Designing a nanobody against FagA from Aquabacterium

The site on FagA poses a problem of mixed chemistry. Its helices and neighbouring loops place oily side chains close to both acidic and basic ones, so a binder has to cover nonpolar surface while accommodating charges of either sign. Here the binder is a nanobody of 120 residues, with three variable loops, CDR1 to CDR3, on a supporting framework.

The target sequence is: MERWDFLAMRVRCALYPDDPRVIDQLFTMGGWLHDSGDACAWDVAHRTANVLMDTAEDTALPWQWRCQCLDQVARPLGVMQHIGRMSDAPPHMSSEYRRITQALVQRLSALEIHRESW

The starting nanobody is: EVQLVESGGGLVQPGGSLRLSCTTSTSLFSLKFLGWYRQAPGKQRELVASIIDGGKLIYADSMKGRFTISRDNARNTVFLEMNNLTTEDTAVYYCNAARIDWTRGVSSYWGQGTQVTVSS

Computed backbone of the complex, before any changes:
């Protein structure tokens, strides 16, 4: 949705790198999209996790903002992990969700290791 | 796959003016964020000016009143007009663009940068 997209742009491009409240606003708007029926839980969590993870991986951005985003990836990733384990989706969809989720877990783990070496 | 090419950097005396250009390989209408960042030696990259959310302009506090961001949609070009320059404005200036991505949320692209040097 446009409002979620506006918040996502502010996060992804580090418009307010000293104000982590925009990340909370992104989560809140995602919740409203799901509750209103405008987006399913998977789509909200997957897009939000990617915005945070892509921002954390963007070495052109301030490292403190990257760290703020990295610290918040676990929240939407946890939702993705939960959905990937649910039994009411067709088996090939559950496998695809788990594959996508595992790829994000690997990206998160790699970046956490890198952060510890700084 | 959006390519960004900056130009217009160079050497200028304090108090001088410079106009930077950034040409994009795609229509500016598809790019929901357009921005200029700069990076001085030994410092982190910082926002200078941006066009967001259908035309809202945002300037870093220290650039307000001296710098102007604008766009020419027909030429797929974003501009940064810089006035009353000081040595503290010496940096590599980078163009950044971003668009909605249904899977990633936002895809972001960087230019190679153009050097601005303010020196007497």
């Amino acid at each position: 949705m446009e409002r979620w997209d506006f918040l996502a742009m502010r996060v992804r491009c580090a418009l307010y790198p000293d104000d982590p409240r925009v990340i909370d606003q992104l989560f809140t708007m995602g919740g409203w999209l799901h509750d209103s029926g405008d987006a399913c839980a998977w789509d909200v969590a997957h897009r939000t996790a990617n915005v945070l993870m892509d921002t954390a991986e963007d070495t052109a951005l301030p490292w403190q903002w990257r760290c703020q985003c990295l610290d918040q990836v676990a929240r939407p990733l946890g939702v993705m992990q939960h959905i990937g384990r649910m039994s009411d989706a067709p088996p090939h969809m559950s496998s695809e969700y788990r594959r996508i989720t595992q790829a994000l877990v690997q990206r998160l783990s790699a970046l956490e290791i890198h952060r510890e070496s700084w | 796959e959006v390519q960004l090419v900056e130009s217009g950097g160079g050497l200028v005396q304090p108090g001088g003016s410079l106009r930077l250009s950034c040409t994009t390989s795609t229509s500016l209408f598809s790019l929901k964020f357009l921005g200029w960042y700069r990076q001085a030696p030994g410092k982190q990259r910082e926002l200078v000016a941006s066009i967001i959310d259908g035309g809202k302009l945002i300037y870093a506090d220290s650039m307000k009143g001296r710098f102007t961001i604008s766009r020419d949609n027909a030429r797929n070009t974003v501009f940064l007009e810089m006035n009353n320059l000081t040595t503290e404005d010496t940096a590599v200036y980078y163009c950044n663009a971003a668009r909605i991505d249904w899977t990633r949320g936002v895809s972001s692209y960087w230019g190679q940068g153009t050097q601005v040097t303010v020196s007497s």

Nothing here comes from a binding experiment; every structure and outcome is computed. Numbering runs sequentially along each chain and follows no antibody scheme. Each step mutates the parent sequence, meaning the best design so far, and is judged against it. Mutations always belong to the binder.

What does S107L do to the bound state? It is predicted to destabilise it. Neither serine nor leucine at this CDR3 position keeps a steady contact with the target, yet the nanobody settles into a different pose. The effect may be indirect, through the shape of the loop, since no local contact explains it. The starting design remains the parent sequence.

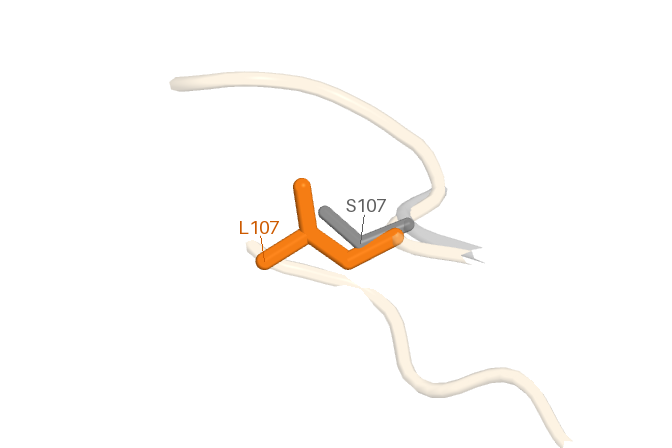
S107L, with the old binder laid onto the new pose, has the old side chain in gray and the new in orange, while no target residue (blue in close-ups) is near enough to be drawn. Each close-up shows one of several predicted models, with close polar atoms joined by dashes; the text follows the consensus of the predictions, so the two can differ.

If we swap in R104L, does the binder hold the target any differently? Yes, its predicted hold is far weaker. This CDR3 arginine forms a salt bridge with target D54, despite lying near the like charge of target R107. Leucine removes both the attraction and the repulsion, and the variant cannot be placed reliably on the target. The salt bridge appears to be worth more than the repulsion costs, and arginine stays.

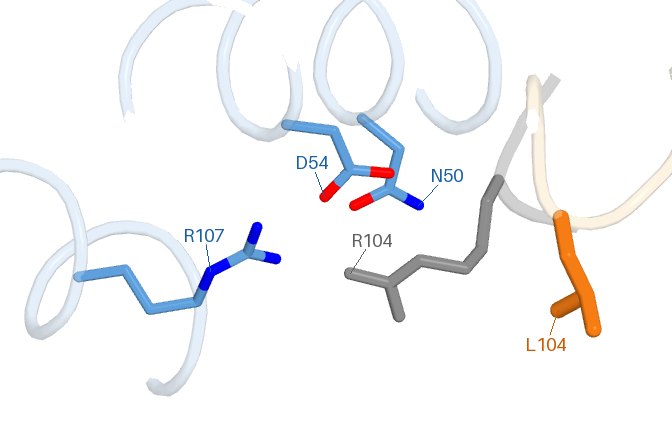
R104L, with the variant laid onto the earlier design's pose, beside target N50, D54 and R107.

Is binding better after G105P+S108T, or not? It is predicted to be much worse. In CDR3, G105 only grazes target W4, R47 and V51, while S108 rests against target R12. The variant has no dependable bound arrangement. Proline restricts a backbone that glycine leaves free, and threonine adds a branch where serine meets the target. Either could be responsible, and neither is kept.

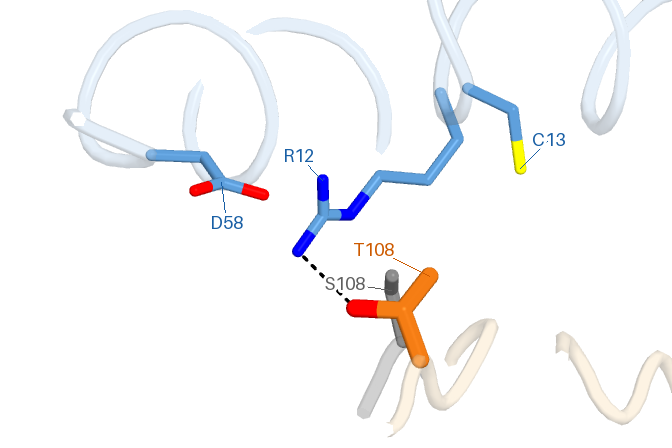
S108T near target R12, C13 and D58.

Does R104Y+S108A make this a better binder? No, a far worse one in the model, again without a trustworthy pose. Tyrosine cannot reproduce the salt bridge to target D54, and alanine removes the hydroxyl from the serine beside target R12. Loss of the charge would fit the R104L result, although this pair cannot separate the two effects. The parent sequence is unchanged.

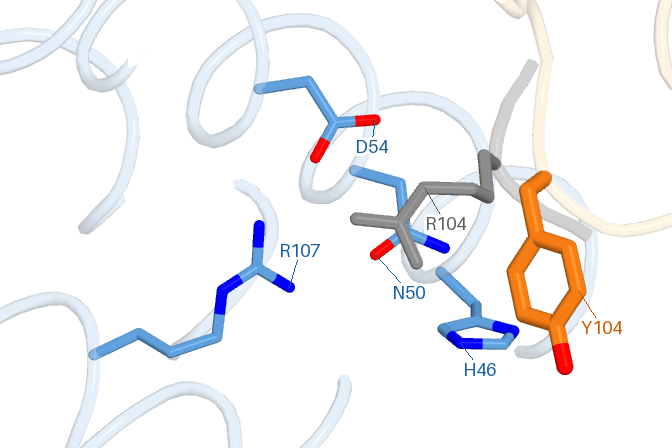
R104Y near target H46, N50, D54 and R107.

Is binding tighter or looser after T103V? Tighter, according to the prediction. This CDR3 residue hydrogen-bonds to target N50 through its backbone, so the bond survives the change of side chain. Valine has nearly the shape of threonine, with a methyl replacing the hydroxyl, but no new contact accounts for the gain. T103V enters the parent sequence.

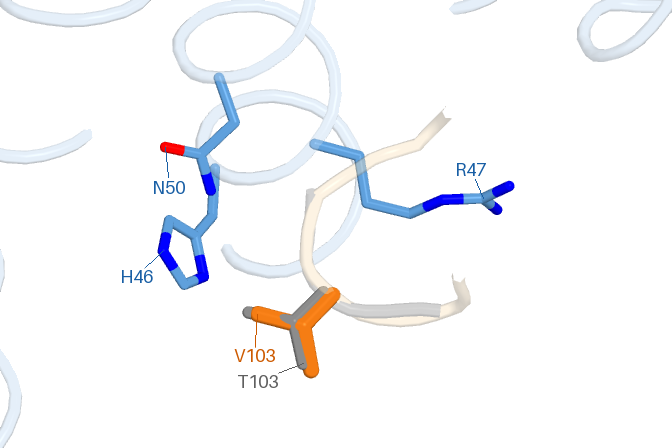
T103V beside target H46, R47 and N50.

Does F29I+F33M compromise binding? No, it is predicted to strengthen it greatly. Both positions lie in CDR1, and residue 29 has no steady target contact before or after. F33 lies against target C13 and L15, whereas M33 lies against target M9 and C13. A flexible methionine may fit this nonpolar patch better than a rigid ring, but isoleucine could also help by reshaping the loop. The credit belongs to the pair, and both are carried forward.

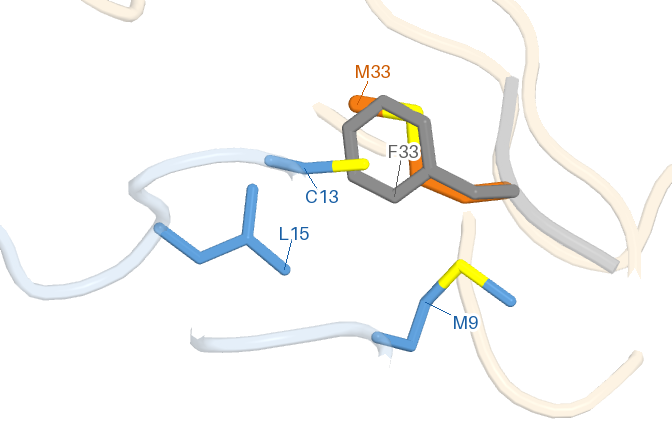
F33M with target M9, C13 and L15.

How does V103Y affect the bound state? Its predicted stability is about the same. Tyrosine keeps the backbone hydrogen bond to target N50, while elsewhere the binder's framework Q44 loses a hydrogen bond to target Q64. Position 103 seems to have room for a large ring without profiting from it, so valine stays.

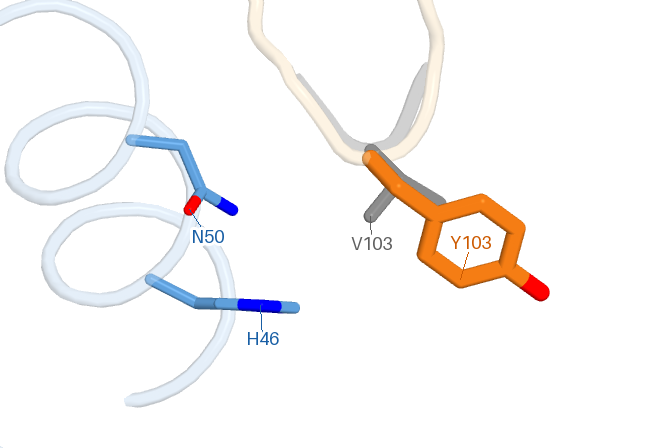
V103Y beside target H46 and N50.

If we return to threonine with V103T, does the binder hold on any differently? Not really; the computed hold is much as before. The backbone bond to target N50 persists. The earlier advantage of valine does not reappear with the new CDR1, which cautions against treating it as a general preference. The parent sequence keeps valine.

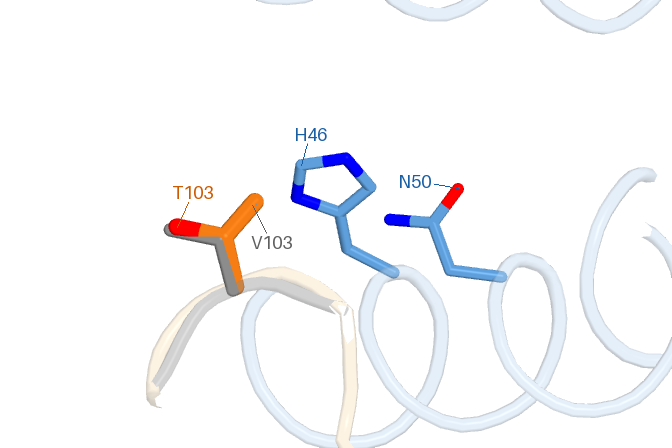
V103T beside target H46 and N50.

Is binding better after A98F, or not? The prediction is far worse. A98 in CDR3 sits against target M9, and with phenylalanine there the complex has no reliable pose. A nonpolar neighbour does not guarantee space for a larger nonpolar group: the ring probably crowds a spot that a methyl fits. Alanine is retained.

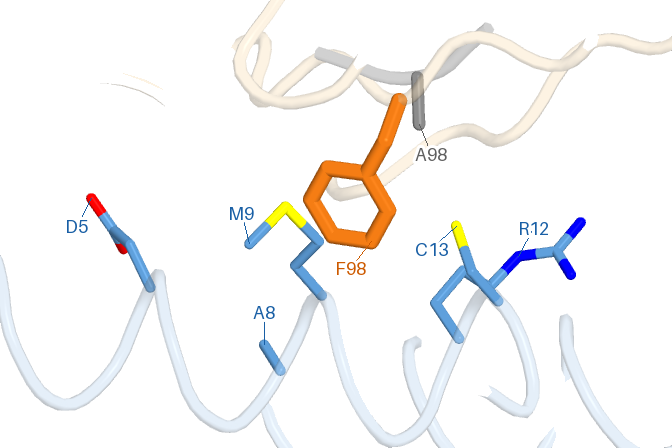
A98F among target D5, A8, M9, R12 and C13.

Does G105I+S108N improve the binder? No, it is predicted to be much poorer. I105 loses even the light contacts of glycine, while N108 stays against target R12 and adds a hydrogen bond to target D58. The binder's R104 gains contact with target M1 and a salt bridge to target D5, but also approaches the like charge of target R47. Binder W102 and V103 lose their backbone bonds to target R47 and N50, and binder Q44 loses its bond to target Q64. CDR3 appears to have shifted, with the new bonds failing to repay the old. Both mutations are dropped.

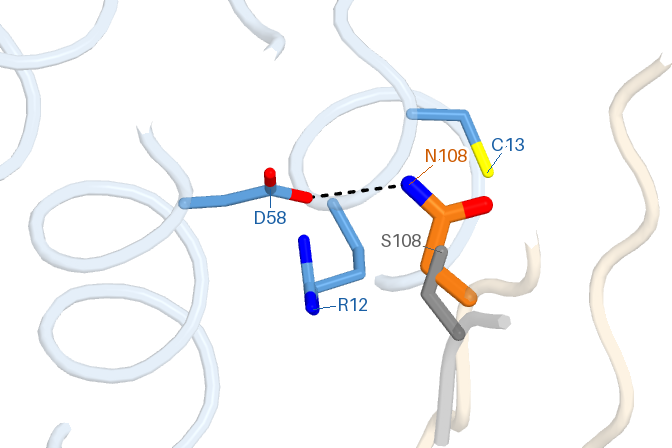
S108N with target R12, C13 and D58.

Is binding tighter or looser with I58L+D101W? Looser, as modelled. In CDR2, I58 only brushes target L15 and Y16, and leucine meets both more fully. In CDR3, tryptophan keeps the backbone bond that D101 makes to target R47. However, binder A98 loses contact with target M9, and binder Q44 loses its bond to target Q64. Closer local packing may come at the expense of the wider fit, though neither mutation can be blamed alone. The pair is discarded.

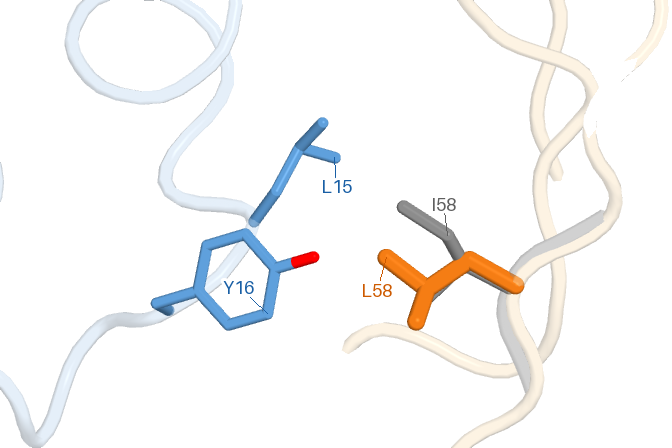
I58L beside target L15 and Y16.

Does R99Y compromise binding? No, predicted binding is essentially intact. Arginine and tyrosine at this CDR3 position both make only glancing contact with target M9, which suggests that the charge does little at the interface. With nothing gained, arginine stays.

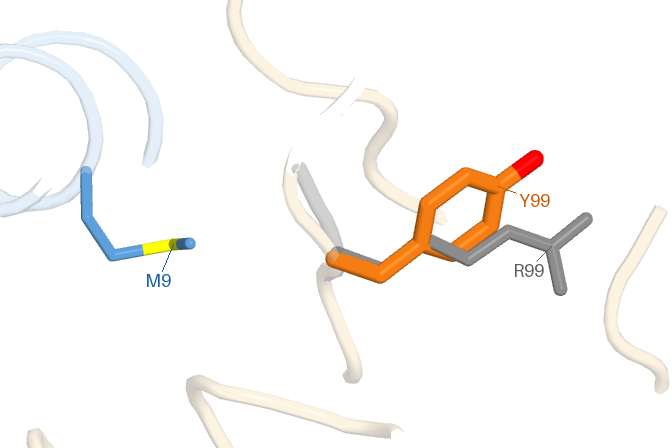
R99Y near target M9.

What is the impact of V106D on the bound state? It is computed to be destabilising. V106 in CDR3 nestles against target A8, M9 and R12. Aspartate forms a salt bridge with R12, but leaves A8 and M9 and comes close to the like charge of target D54. Binder I100 gains contact with target R12, and binder W102 with target M1 and W4. Meanwhile, the binder loses the A98 contact with M9, the V103 bond to N50 and the R104 salt bridge to D54. One new ion pair apparently cannot replace the nonpolar fit and the bonds around it, so valine remains.

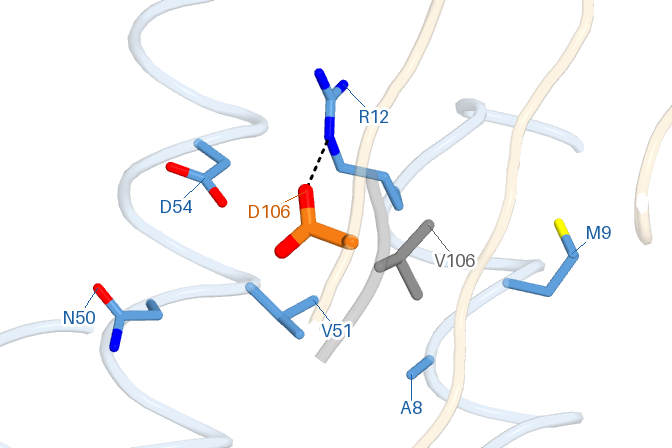
V106D among target A8, M9, R12, N50, V51 and D54.

If we swap in I58F, does the binder's grip change? Yes, it is predicted to weaken sharply. Phenylalanine leans on target Y16 but no longer reaches target L15. Binder M33 and A98 both lose target M9, and relief of the repulsion between binder K56 and target R10 does not compensate. The ring may push the binder off its seat. Both variants at position 58 lose the A98 contact with M9, and isoleucine is kept.

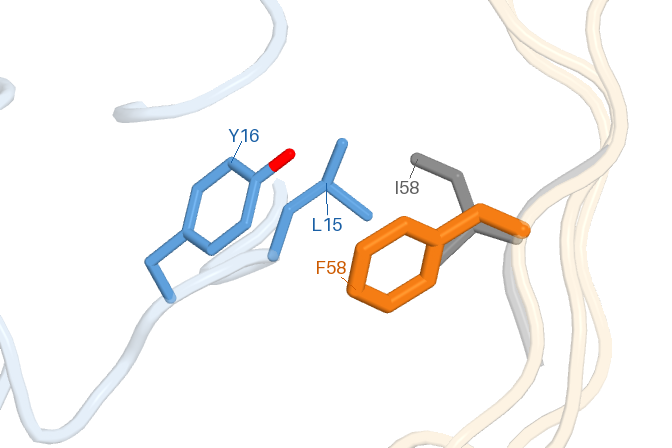
I58F beside target L15 and Y16.

Is binding better after R104N+V106Q, or not? It is expected to be far worse. N104 has no steady contact where arginine paired with target D54. Q106 gives up target A8 and M9, touches target R12 and V51, and hydrogen-bonds to target D54 and the backbone of target N50. Elsewhere, the salt bridge from binder D53 to target R10 disappears, as do the V103 bond to N50 and the S108 contact with R12. Neutral hydrogen bonds seem a poor exchange for these losses, and neither mutation is kept.

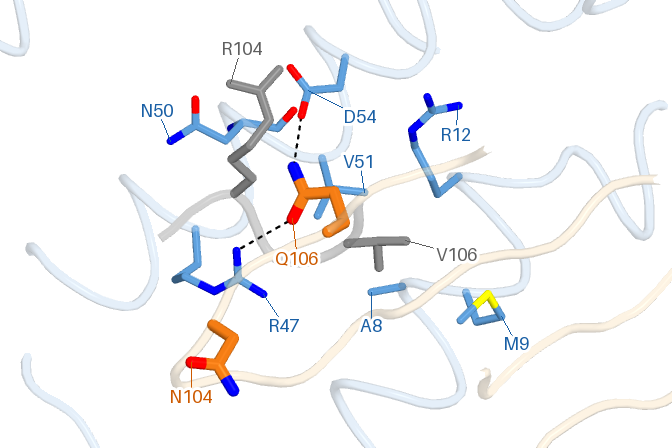
V106Q and R104N among target A8, M9, R12, R47, N50, V51 and D54.

Does I100P make this a better binder? Yes, the model says it does. I100 in CDR3 touches target D5 and M9, whereas proline keeps only D5. The contacts therefore do not explain the gain, although proline might help hold the loop in its bound shape. I100P joins the parent sequence.

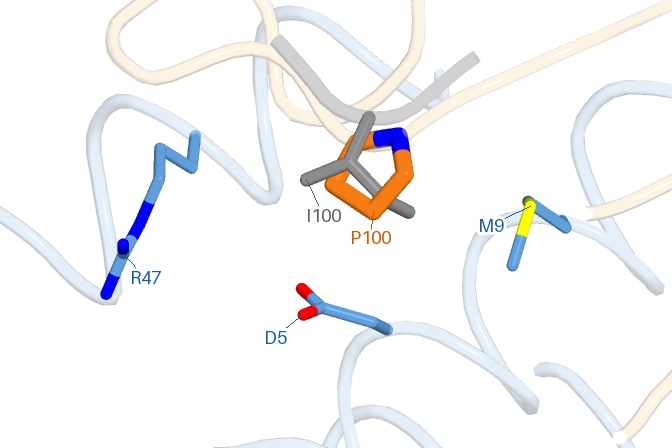
I100P with target D5, M9 and R47.

Is binding tighter or looser after V103E+R104K? Neither, really, in the prediction. Glutamate keeps the backbone bond to target N50 and adds contact with target H46. Lysine preserves the salt bridge to target D54 without the close approach to target R107. This is the only replacement at 104 that retains a positive charge, and the only one that comes without a large loss, supporting the inference that charge matters there. The parent sequence stands.

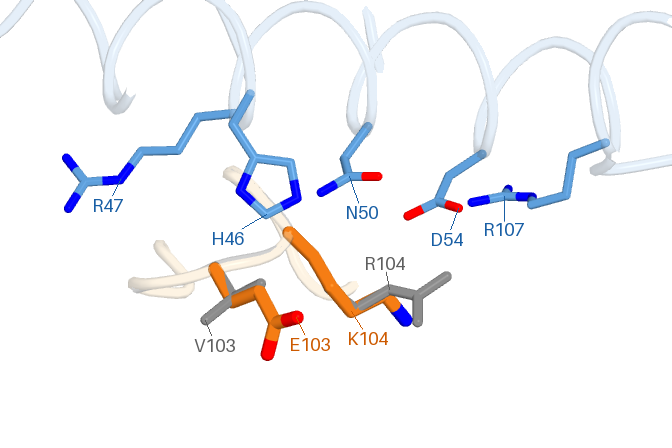
R104K and V103E among target H46, R47, N50, D54 and R107.

The best design overall carries F29I+F33M+I100P+T103V. It is predicted to bind far better than the starting nanobody, and its interface is modelled with confidence.

Its sequence is: EVQLVESGGGLVQPGGSLRLSCTTSTSLISLKMLGWYRQAPGKQRELVASIIDGGKLIYADSMKGRFTISRDNARNTVFLEMNNLTTEDTAVYYCNAARPDWVRGVSSYWGQGTQVTVSS

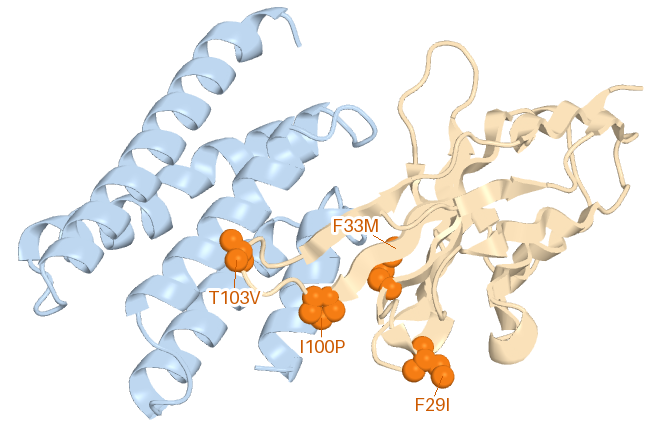
The whole final complex, with the target in pale blue, the binder in pale orange and the side chains that differ from the start as orange spheres.

For this target, the predictions favor a close nonpolar fit around its M9, supplied by a small alanine at binder position 98, valine at 106 and methionine at 33, the last tested only together with I29. They favor a positive side chain at 104 facing target D54, and proline at 100. Position 103 bonds to target N50 through its backbone and accepts varied side chains, while 99 tolerates arginine or tyrosine.

Other binder contacts persist from start to finish but are never tested by mutation. D53 pairs with target R10, K32 touches target M9, and framework residues Y37, Q44, R45, L47 and W110 meet target C13, L15, D58 and A60 to W63.

The predictions argue against phenylalanine at binder positions 58 or 98, an uncharged residue at 104, aspartate at 106 and leucine at 107. They also favor leaving G105 and S108 alone, although those are only ever changed in pairs of mutations. Above all, they warn against gaining one local bond at the cost of the existing fit along CDR3.